The starting design is a 122-residue nanobody modelled against a mostly helical surface of a peptide chain release factor domain-containing protein from Chlamydiota. All structures and binding effects described here are computed predictions, not measurements.

Target sequence: MGALPEKRREPQMEEFLNHFEELQNDMLNIEQILNEREKSGSSFDTIAKELESLKEDAEDRLLDMQQLFNQNPTLFPKHTEKLLFQCNSLLQNLHPDYLSQKRWSFQARLLSDFRKNLS

Starting nanobody: QVQLQESGGGLVQPGGSLTLSCAASGYTDDLDLMGWFRQAPGKENEGVAAIYIVLDIDTYADSVKGRFTISRDNAKDTVYLRMNSLKPEDTAIYYCASEQIDYPTNLITPYWGQGTQVTVSS

Predicted starting complex, target first:
Amino acid sequence: MGALPEKRREPQMEEFLNHFEELQNDMLNIEQILNEREKSGSSFDTIAKELESLKEDAEDRLLDMQQLFNQNPTLFPKHTEKLLFQCNSLLQNLHPDYLSQKRWSFQARLLSDFRKNLS
Amino acid sequence: QVQLQESGGGLVQPGGSLTLSCAASGYTDDLDLMGWFRQAPGKENEGVAAIYIVLDIDTYADSVKGRFTISRDNAKDTVYLRMNSLKPEDTAIYYCASEQIDYPTNLITPYWGQGTQVTVSS
Repeated sequence: MGALPEKRREPQMEEFLNHFEELQNDMLNIEQILNEREKSGSSFDTIAKELESLKEDAEDRLLDMQQLFNQNPTLFPKHTEKLLFQCNSLLQNLHPDYLSQKRWSFQARLLSDFRKNLS
Repeated sequence: QVQLQESGGGLVQPGGSLTLSCAASGYTDDLDLMGWFRQAPGKENEGVAAIYIVLDIDTYADSVKGRFTISRDNAKDTVYLRMNSLKPEDTAIYYCASEQIDYPTNLITPYWGQGTQVTVSS
């Protein structure tokens, strides 16, 4: 009898986690760009295309994660759908008048902490 | 509209403790994030700790983990920041902040308090 494997993720959870990891990367990149803009004093126009590209990737990830959630909601921890909605709401507020780079550090930390529940 | 009022700041010696509170009033439905930011002289504003109310998740800056605890009274619209093992580098104006989400439109409205001074000095 071989060694028992560690707890296995369902394939849907594994695909969800792949999208989640990329969303985390997008949020960290957004935070980094905003921090560098504040340090340099650059106008928002210099970073707008890069931010829009990250926003679009993150929105695509959130859409895919929502579809995976909908296929089997009980597979996921409590509040998974609310987290997806909260992330989308923050992305819709990616605007120079409402954005604080310090706010995005909380978002990156939130995602890291929530990931611990996705096993 | 939401109003935030901080209290509990003051002068303490290194190693001391303080508890900050932030009371929210007005139309407080749909508040999601409540938390604390701080700004020291000559430094950028920094996120310290926050509660995501709907998610029931707390988050902390690395510099305060293990020393600070954020909490919320579920019966009140009040959050607390218990600060232990205070260091001179914790000296700052501490601001309460919150975000209100209008779910039909996904608009986020931020609110800020006036700030409370914390000074850690011998």

Numbering runs sequentially along each chain and follows no antibody scheme. The binder's CDR2 lies against target K82, L83, F106, R109, L110 and F114. Its CDR3 covers target F85, S89, L90 and N93 and forms a salt bridge from binder E99 to target R103. From the framework, F37 rests on target K102 and F106, while E44 pairs with that lysine. Each candidate is compared with the reference, meaning the best design so far.

Q: Binder Y52, in CDR2, touches target L110 and hydrogen bonds to target R103 and the backbone of target F106. Binder N106, in CDR3, touches target F85 and S89, with hydrogen bonds to S89 and, through its backbone, to N93. What happens to binding when Y52F and N106F are made together?

A: It likely goes up, and this candidate becomes the reference. Binder F52 gives up the tyrosine's hydrogen bonds and lies against target F106 and L110. Binder F106 loses the bond to S89 but keeps the other contacts, and binder F37, T59 and W112 gain contacts. Added nonpolar packing may outweigh the lost bonds, though neither swap can be credited alone.

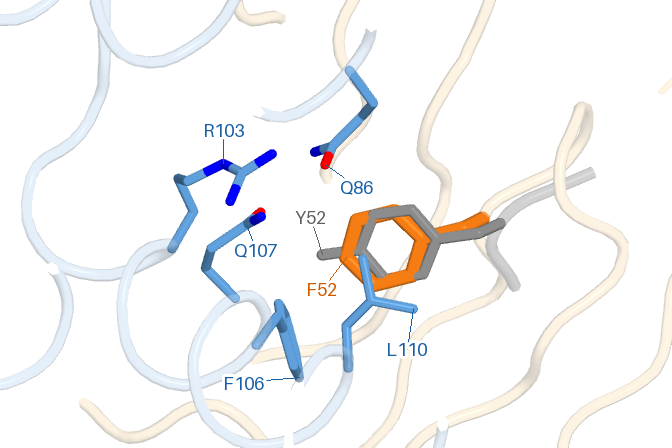
Y52F near target R103, F106 and L110, with the old side chain in gray, the new one in orange and target residues in blue. In every panel, a dashed line is a polar contact in that particular model; a bond that most other predictions lack is treated as absent in the text.

Q: Binder I108, in CDR3, sits against target S89, L90 and N93. What does I108F do to affinity?

A: The prediction is that it lowers it sharply. The ring touches target Q86, S89 and L90 but no longer rests on N93, and binder T59 changes partners. A bulky ring may force the binder to sit differently.

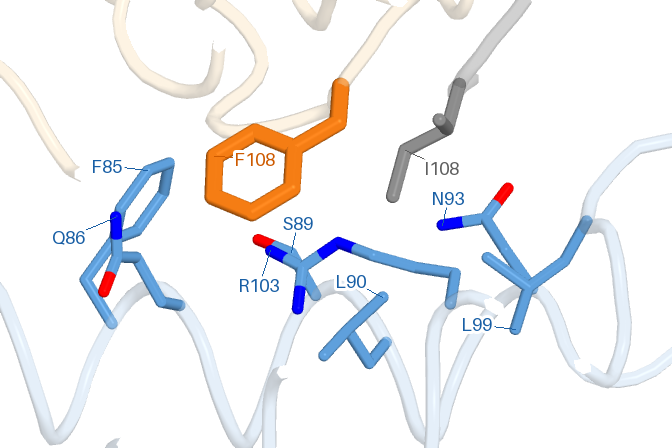
I108F among target Q86, S89, L90 and N93.

Q: I108L puts an isomer in place of the same isoleucine beside target S89, L90 and N93. How would you characterize its effect on binding?

A: Strongly unfavorable in the model, which cannot place this candidate reliably. Since leucine matches isoleucine in size and greasiness, the site may depend on isoleucine's shape, branched close to the backbone.

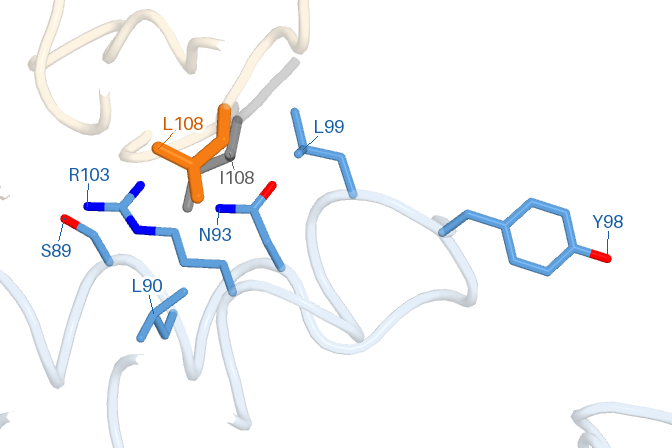
I108L beside target S89, L90 and N93.

Q: Binder T59, in CDR2, contacts target R109 and L110. What happens to binding in the T59Y candidate?

A: It likely goes far down. No trustworthy arrangement of the complex emerges. Tyrosine may simply be too large for the space threonine occupies against this helix.

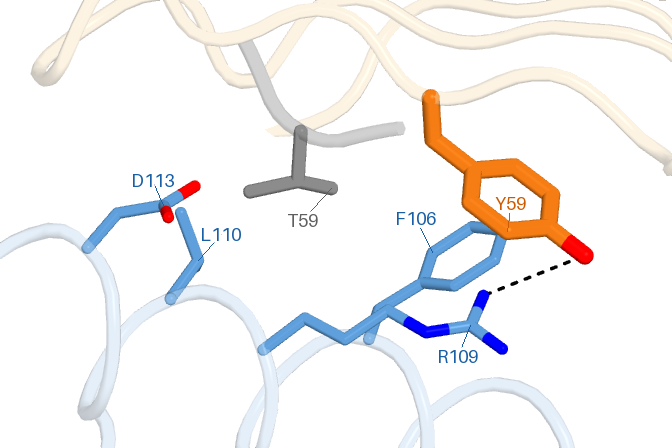
T59Y with target F106, R109, L110 and D113.

Q: Binder L107, in CDR3, only grazes target N93. What does L107R do to affinity?

A: It raises predicted affinity, so R107 joins F52 and F106 in the reference. The arginine only brushes target N93 and Y98, while neighboring binder I108 gains contact with target L99. A long, charged side chain may suit this edge better than leucine or help settle the loop, but no new salt bridge or hydrogen bond explains the gain.

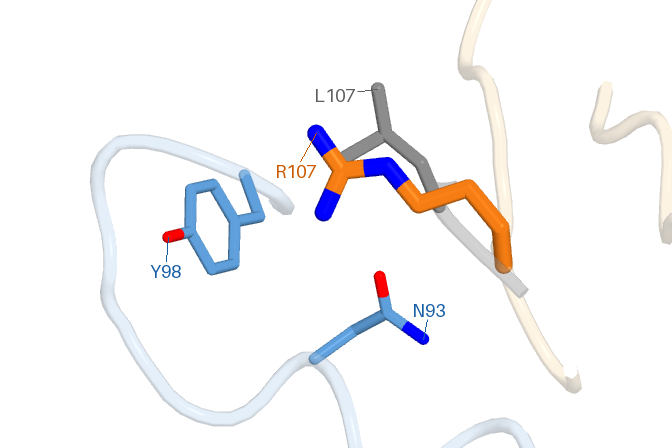
L107R next to target N93 and Y98.

Q: Binder R107 now lightly touches target N93 and Y98. How would you characterize the effect of R107Q?

A: Unfavorable: binding is expected to suffer greatly. Glutamine skims only N93. Farther away, binder E44 loses its salt bridge to target K102, and binder F37 loses contact with target R103. Polarity alone seems insufficient at 107, so charge or reach may matter.

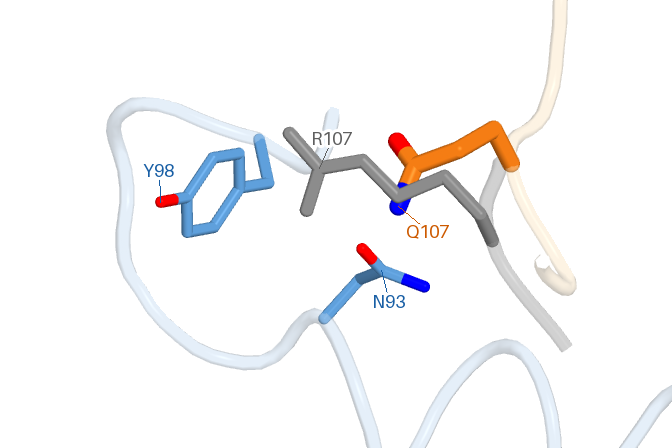
R107Q next to target N93 and Y98.

Q: Binder A50, in CDR2, rests against target F106. What happens to binding with A50G?

A: It likely drops steeply. Glycine hardly reaches the ring, and although binder L33 picks up target R103 and F106, binder P110 loses target L99. The alanine methyl probably fills a small gap, and glycine may also loosen the backbone.

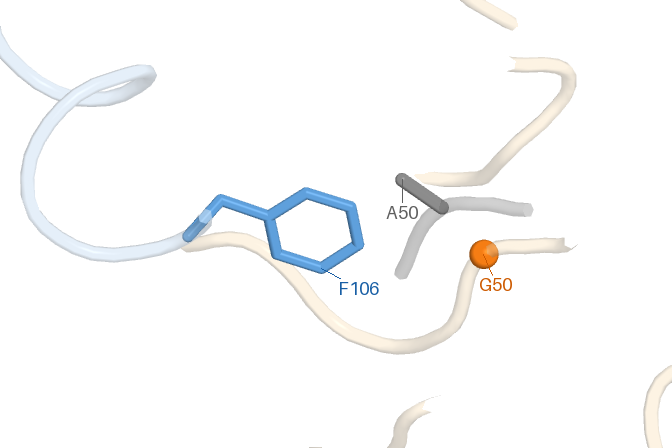
A50G beside target F106.

Q: Binder F52 lies against target F106 and L110. What does F52H do to affinity?

A: It is predicted to lower it greatly, and the candidate's position on the target is uncertain. Histidine keeps a flat ring but is smaller and more polar, plausibly a poor match for two hydrophobic partners.

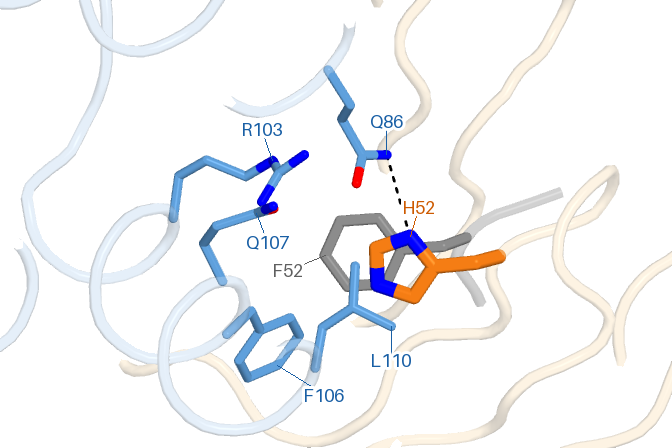
F52H near target R103, F106 and L110.

Q: F52N puts a small amide in place of that same binder ring facing target F106 and L110. How would you characterize its effect?

A: Very unfavorable for computed binding, with no dependable structure to inspect. Asparagine presumably covers less of the nonpolar patch and brings polar atoms that are costly to bury without partners.

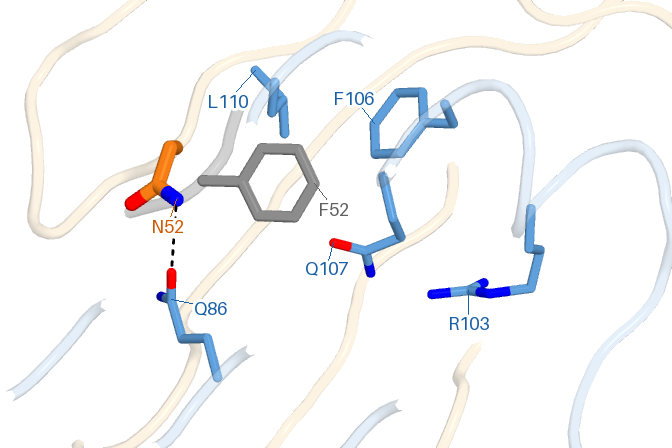
F52N near target F106, Q107 and L110.

Q: Binder Y103, in CDR3, leans on target F85. What happens to binding in the Y103L candidate?

A: It likely falls a long way. Leucine still touches F85, but packing is lost between binder I108 and target L99, and between binder E44 and target K102. Tyrosine's flat ring may hold the loop in a way that a branched side chain cannot.

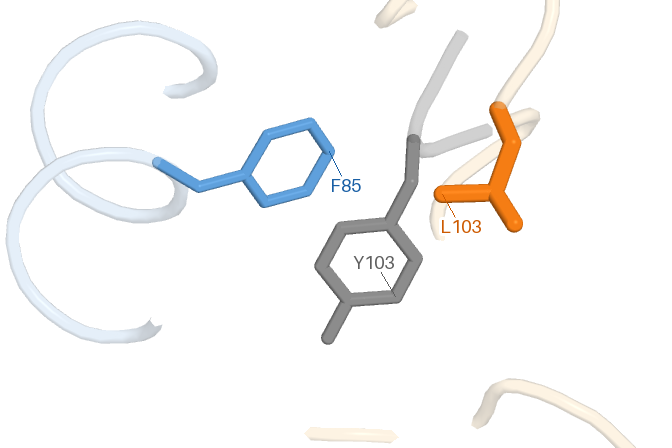
Y103L against target F85.

Q: The binder's F106 spans target F85, N88, S89 and Q92, and its backbone hydrogen bonds to N93. What does F106G do to affinity?

A: It lowers modelled affinity severely. The backbone bond survives, but the side-chain packing disappears, as does the contact of binder I108 with target L99. The ring appears to matter, although glycine's flexibility could add to the loss.

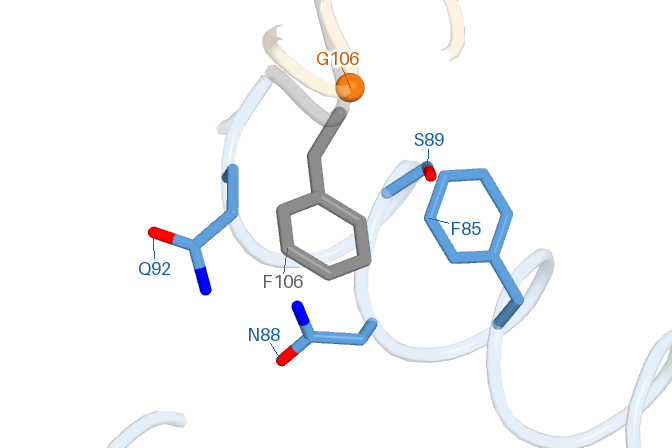
Binder F106G with target F85, N88, S89 and Q92.

Q: Y103W enlarges the binder ring that meets target F85. How would you characterize its effect on binding?

A: Unfavorable: predicted binding suffers badly. Tryptophan keeps the F85 contact and binder F106 gains a backbone hydrogen bond to target S89, yet binder I108 again loses target L99. Being aromatic is apparently not enough, and the larger ring may displace the loop.

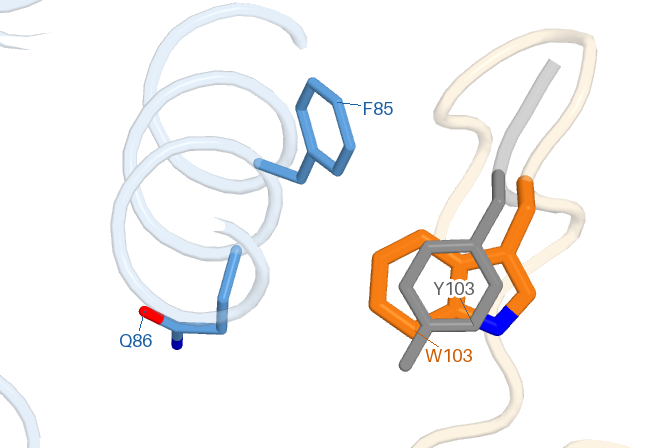
Y103W beside target F85 and Q86.

Q: Binder I101, in CDR3, makes only glancing contact with target S89. What happens to binding with I101N?

A: It likely goes down by a wide margin, and no convincing binding mode is found. So slight a contact does not explain this. One possibility is that isoleucine supports the fold of CDR3 itself.

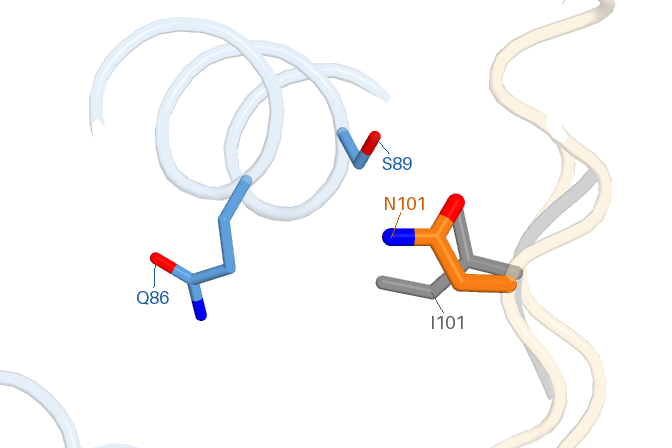
I101N laid onto the reference's pose, near target Q86 and S89.

Q: F52L puts an aliphatic side chain where the binder's ring meets target F106 and L110. What does it do to affinity?

A: It is expected to lower it markedly, and the modelled complex is too uncertain to read. Taken with histidine and asparagine, leucine suggests that this position needs phenylalanine's size and flat shape as well as its hydrophobicity.

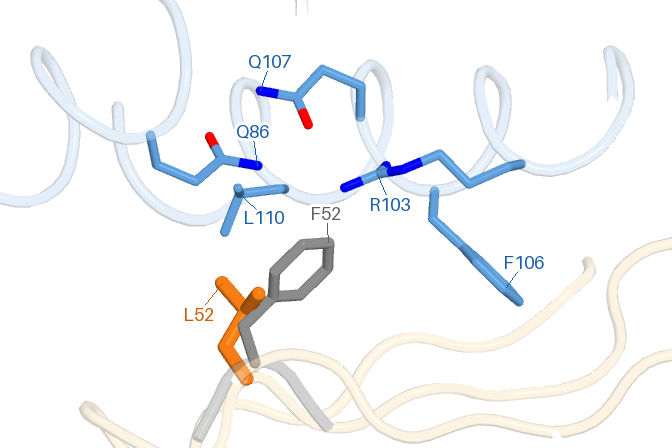
F52L laid onto the reference's pose, near target F106 and L110.

Q: Binder F106 covers target F85, N88, S89 and Q92, binder I108 covers target S89, L90, N93 and L99, and both form backbone hydrogen bonds to N93. How would you characterize F106N combined with I108P?

A: Highly unfavorable for predicted binding, with no reliable placement. Restoring asparagine removes the ring, while proline restricts the backbone and has no amide hydrogen to donate. Either swap, or both, could be responsible.

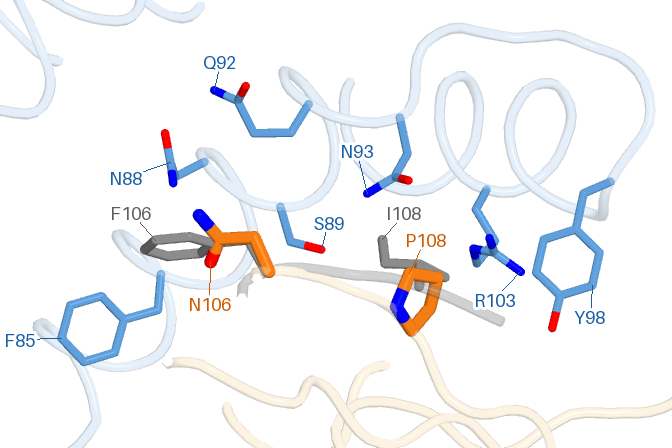
Binder F106N and I108P near target F85, S89, Q92 and N93.

Q: Y103D replaces the binder's tyrosine on target F85 with a short acid. What happens to binding?

A: It likely declines sharply. Aspartate still touches F85, binder I101 now does too, and binder E99 gains a hydrogen bond to target Y98. A carboxylate is probably a poor partner for the nonpolar ring. As with leucine and tryptophan here, binder I108 loses target L99, suggesting that tyrosine helps position the loop.

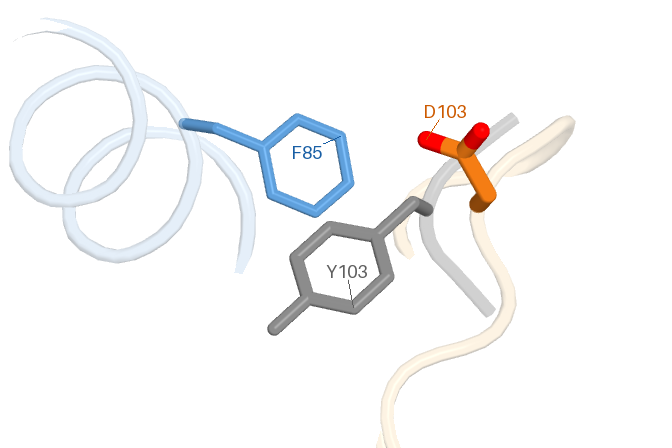
Y103D against target F85.

Q: Binder P110, in CDR3, rests on target L99. What does P110W do to affinity?

A: It lowers computed affinity substantially. Tryptophan contacts target R103 instead of L99. Binder L33 also reaches R103, while binder E44 loses packing against target K102. Proline's compact, rigid ring may fit and shape this end of the loop better.

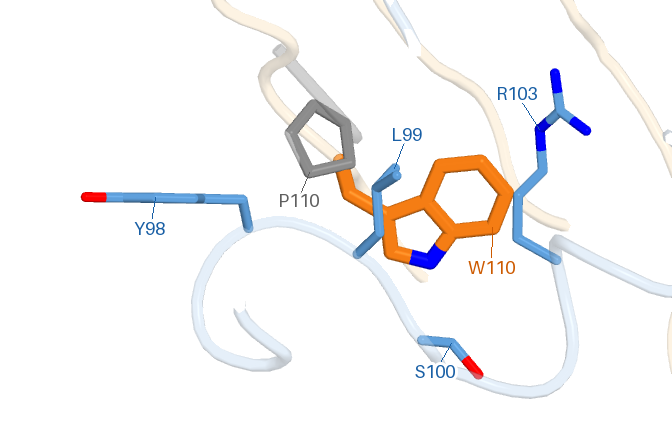
P110W among target Y98, L99, S100 and R103.

Q: Binder R107 skims target N93 and Y98. How would you characterize the effect of swapping it for the other basic residue, R107K?

A: Unfavorable: binding is predicted to suffer, though less than with glutamine. Lysine brushes N93 but not Y98. Positive charge may supply part of the benefit and arginine's broad tip the rest, but such faint contacts leave the reason open.

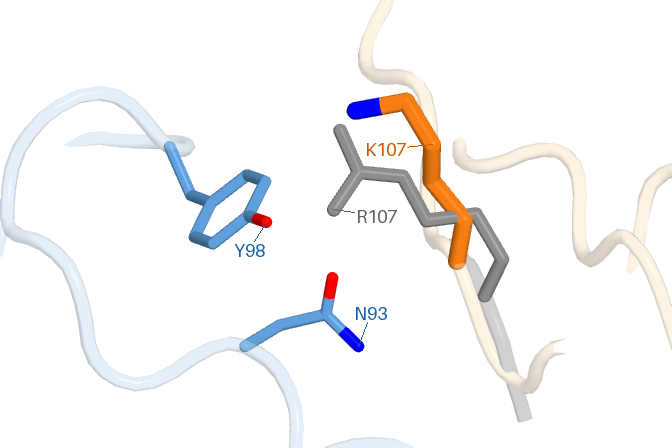
R107K next to target N93 and Y98.

The best design overall carries Y52F, N106F and L107R. It is predicted to bind far better than the starting nanobody, and its interface is modelled with confidence.

Final nanobody: QVQLQESGGGLVQPGGSLTLSCAASGYTDDLDLMGWFRQAPGKENEGVAAIFIVLDIDTYADSVKGRFTISRDNAKDTVYLRMNSLKPEDTAIYYCASEQIDYPTFRITPYWGQGTQVTVSS

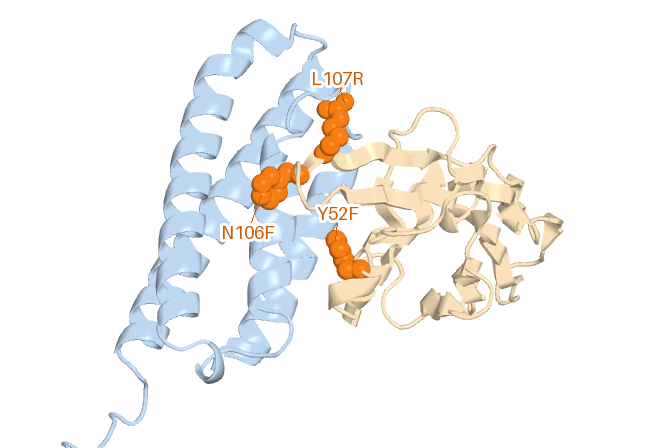
The final complex, with the target in pale blue, the binder in pale orange and the side chains from Y52F, N106F and L107R as orange spheres.

The predictions favor a binder that fits two target patches closely. Around target F106, L110 and F114, they favor phenylalanine at binder position 52, alanine's methyl at 50 and a compact threonine at 59. Binder F37, L55 and I57 add nonpolar contacts, and binder E44 and E99 form salt bridges to target K102 and R103, though no swap tests these residues.

Along the target stretch from F85 to L99, the predictions favor a CDR3 with tyrosine at 103, phenylalanine at 106, isoleucine at 108 and proline at 110, anchored by backbone hydrogen bonds to target N93. They also prefer arginine at binder position 107 and isoleucine at 101, despite how little either touches the target.

The changes they disfavor are added bulk at binder positions 59, 103, 108 and 110, glycine at 50 or 106, and smaller polar residues at 52, 101 or 103. Even conservative swaps such as I108L and R107K reduce predicted binding, so side-chain shape appears to matter here along with chemical class.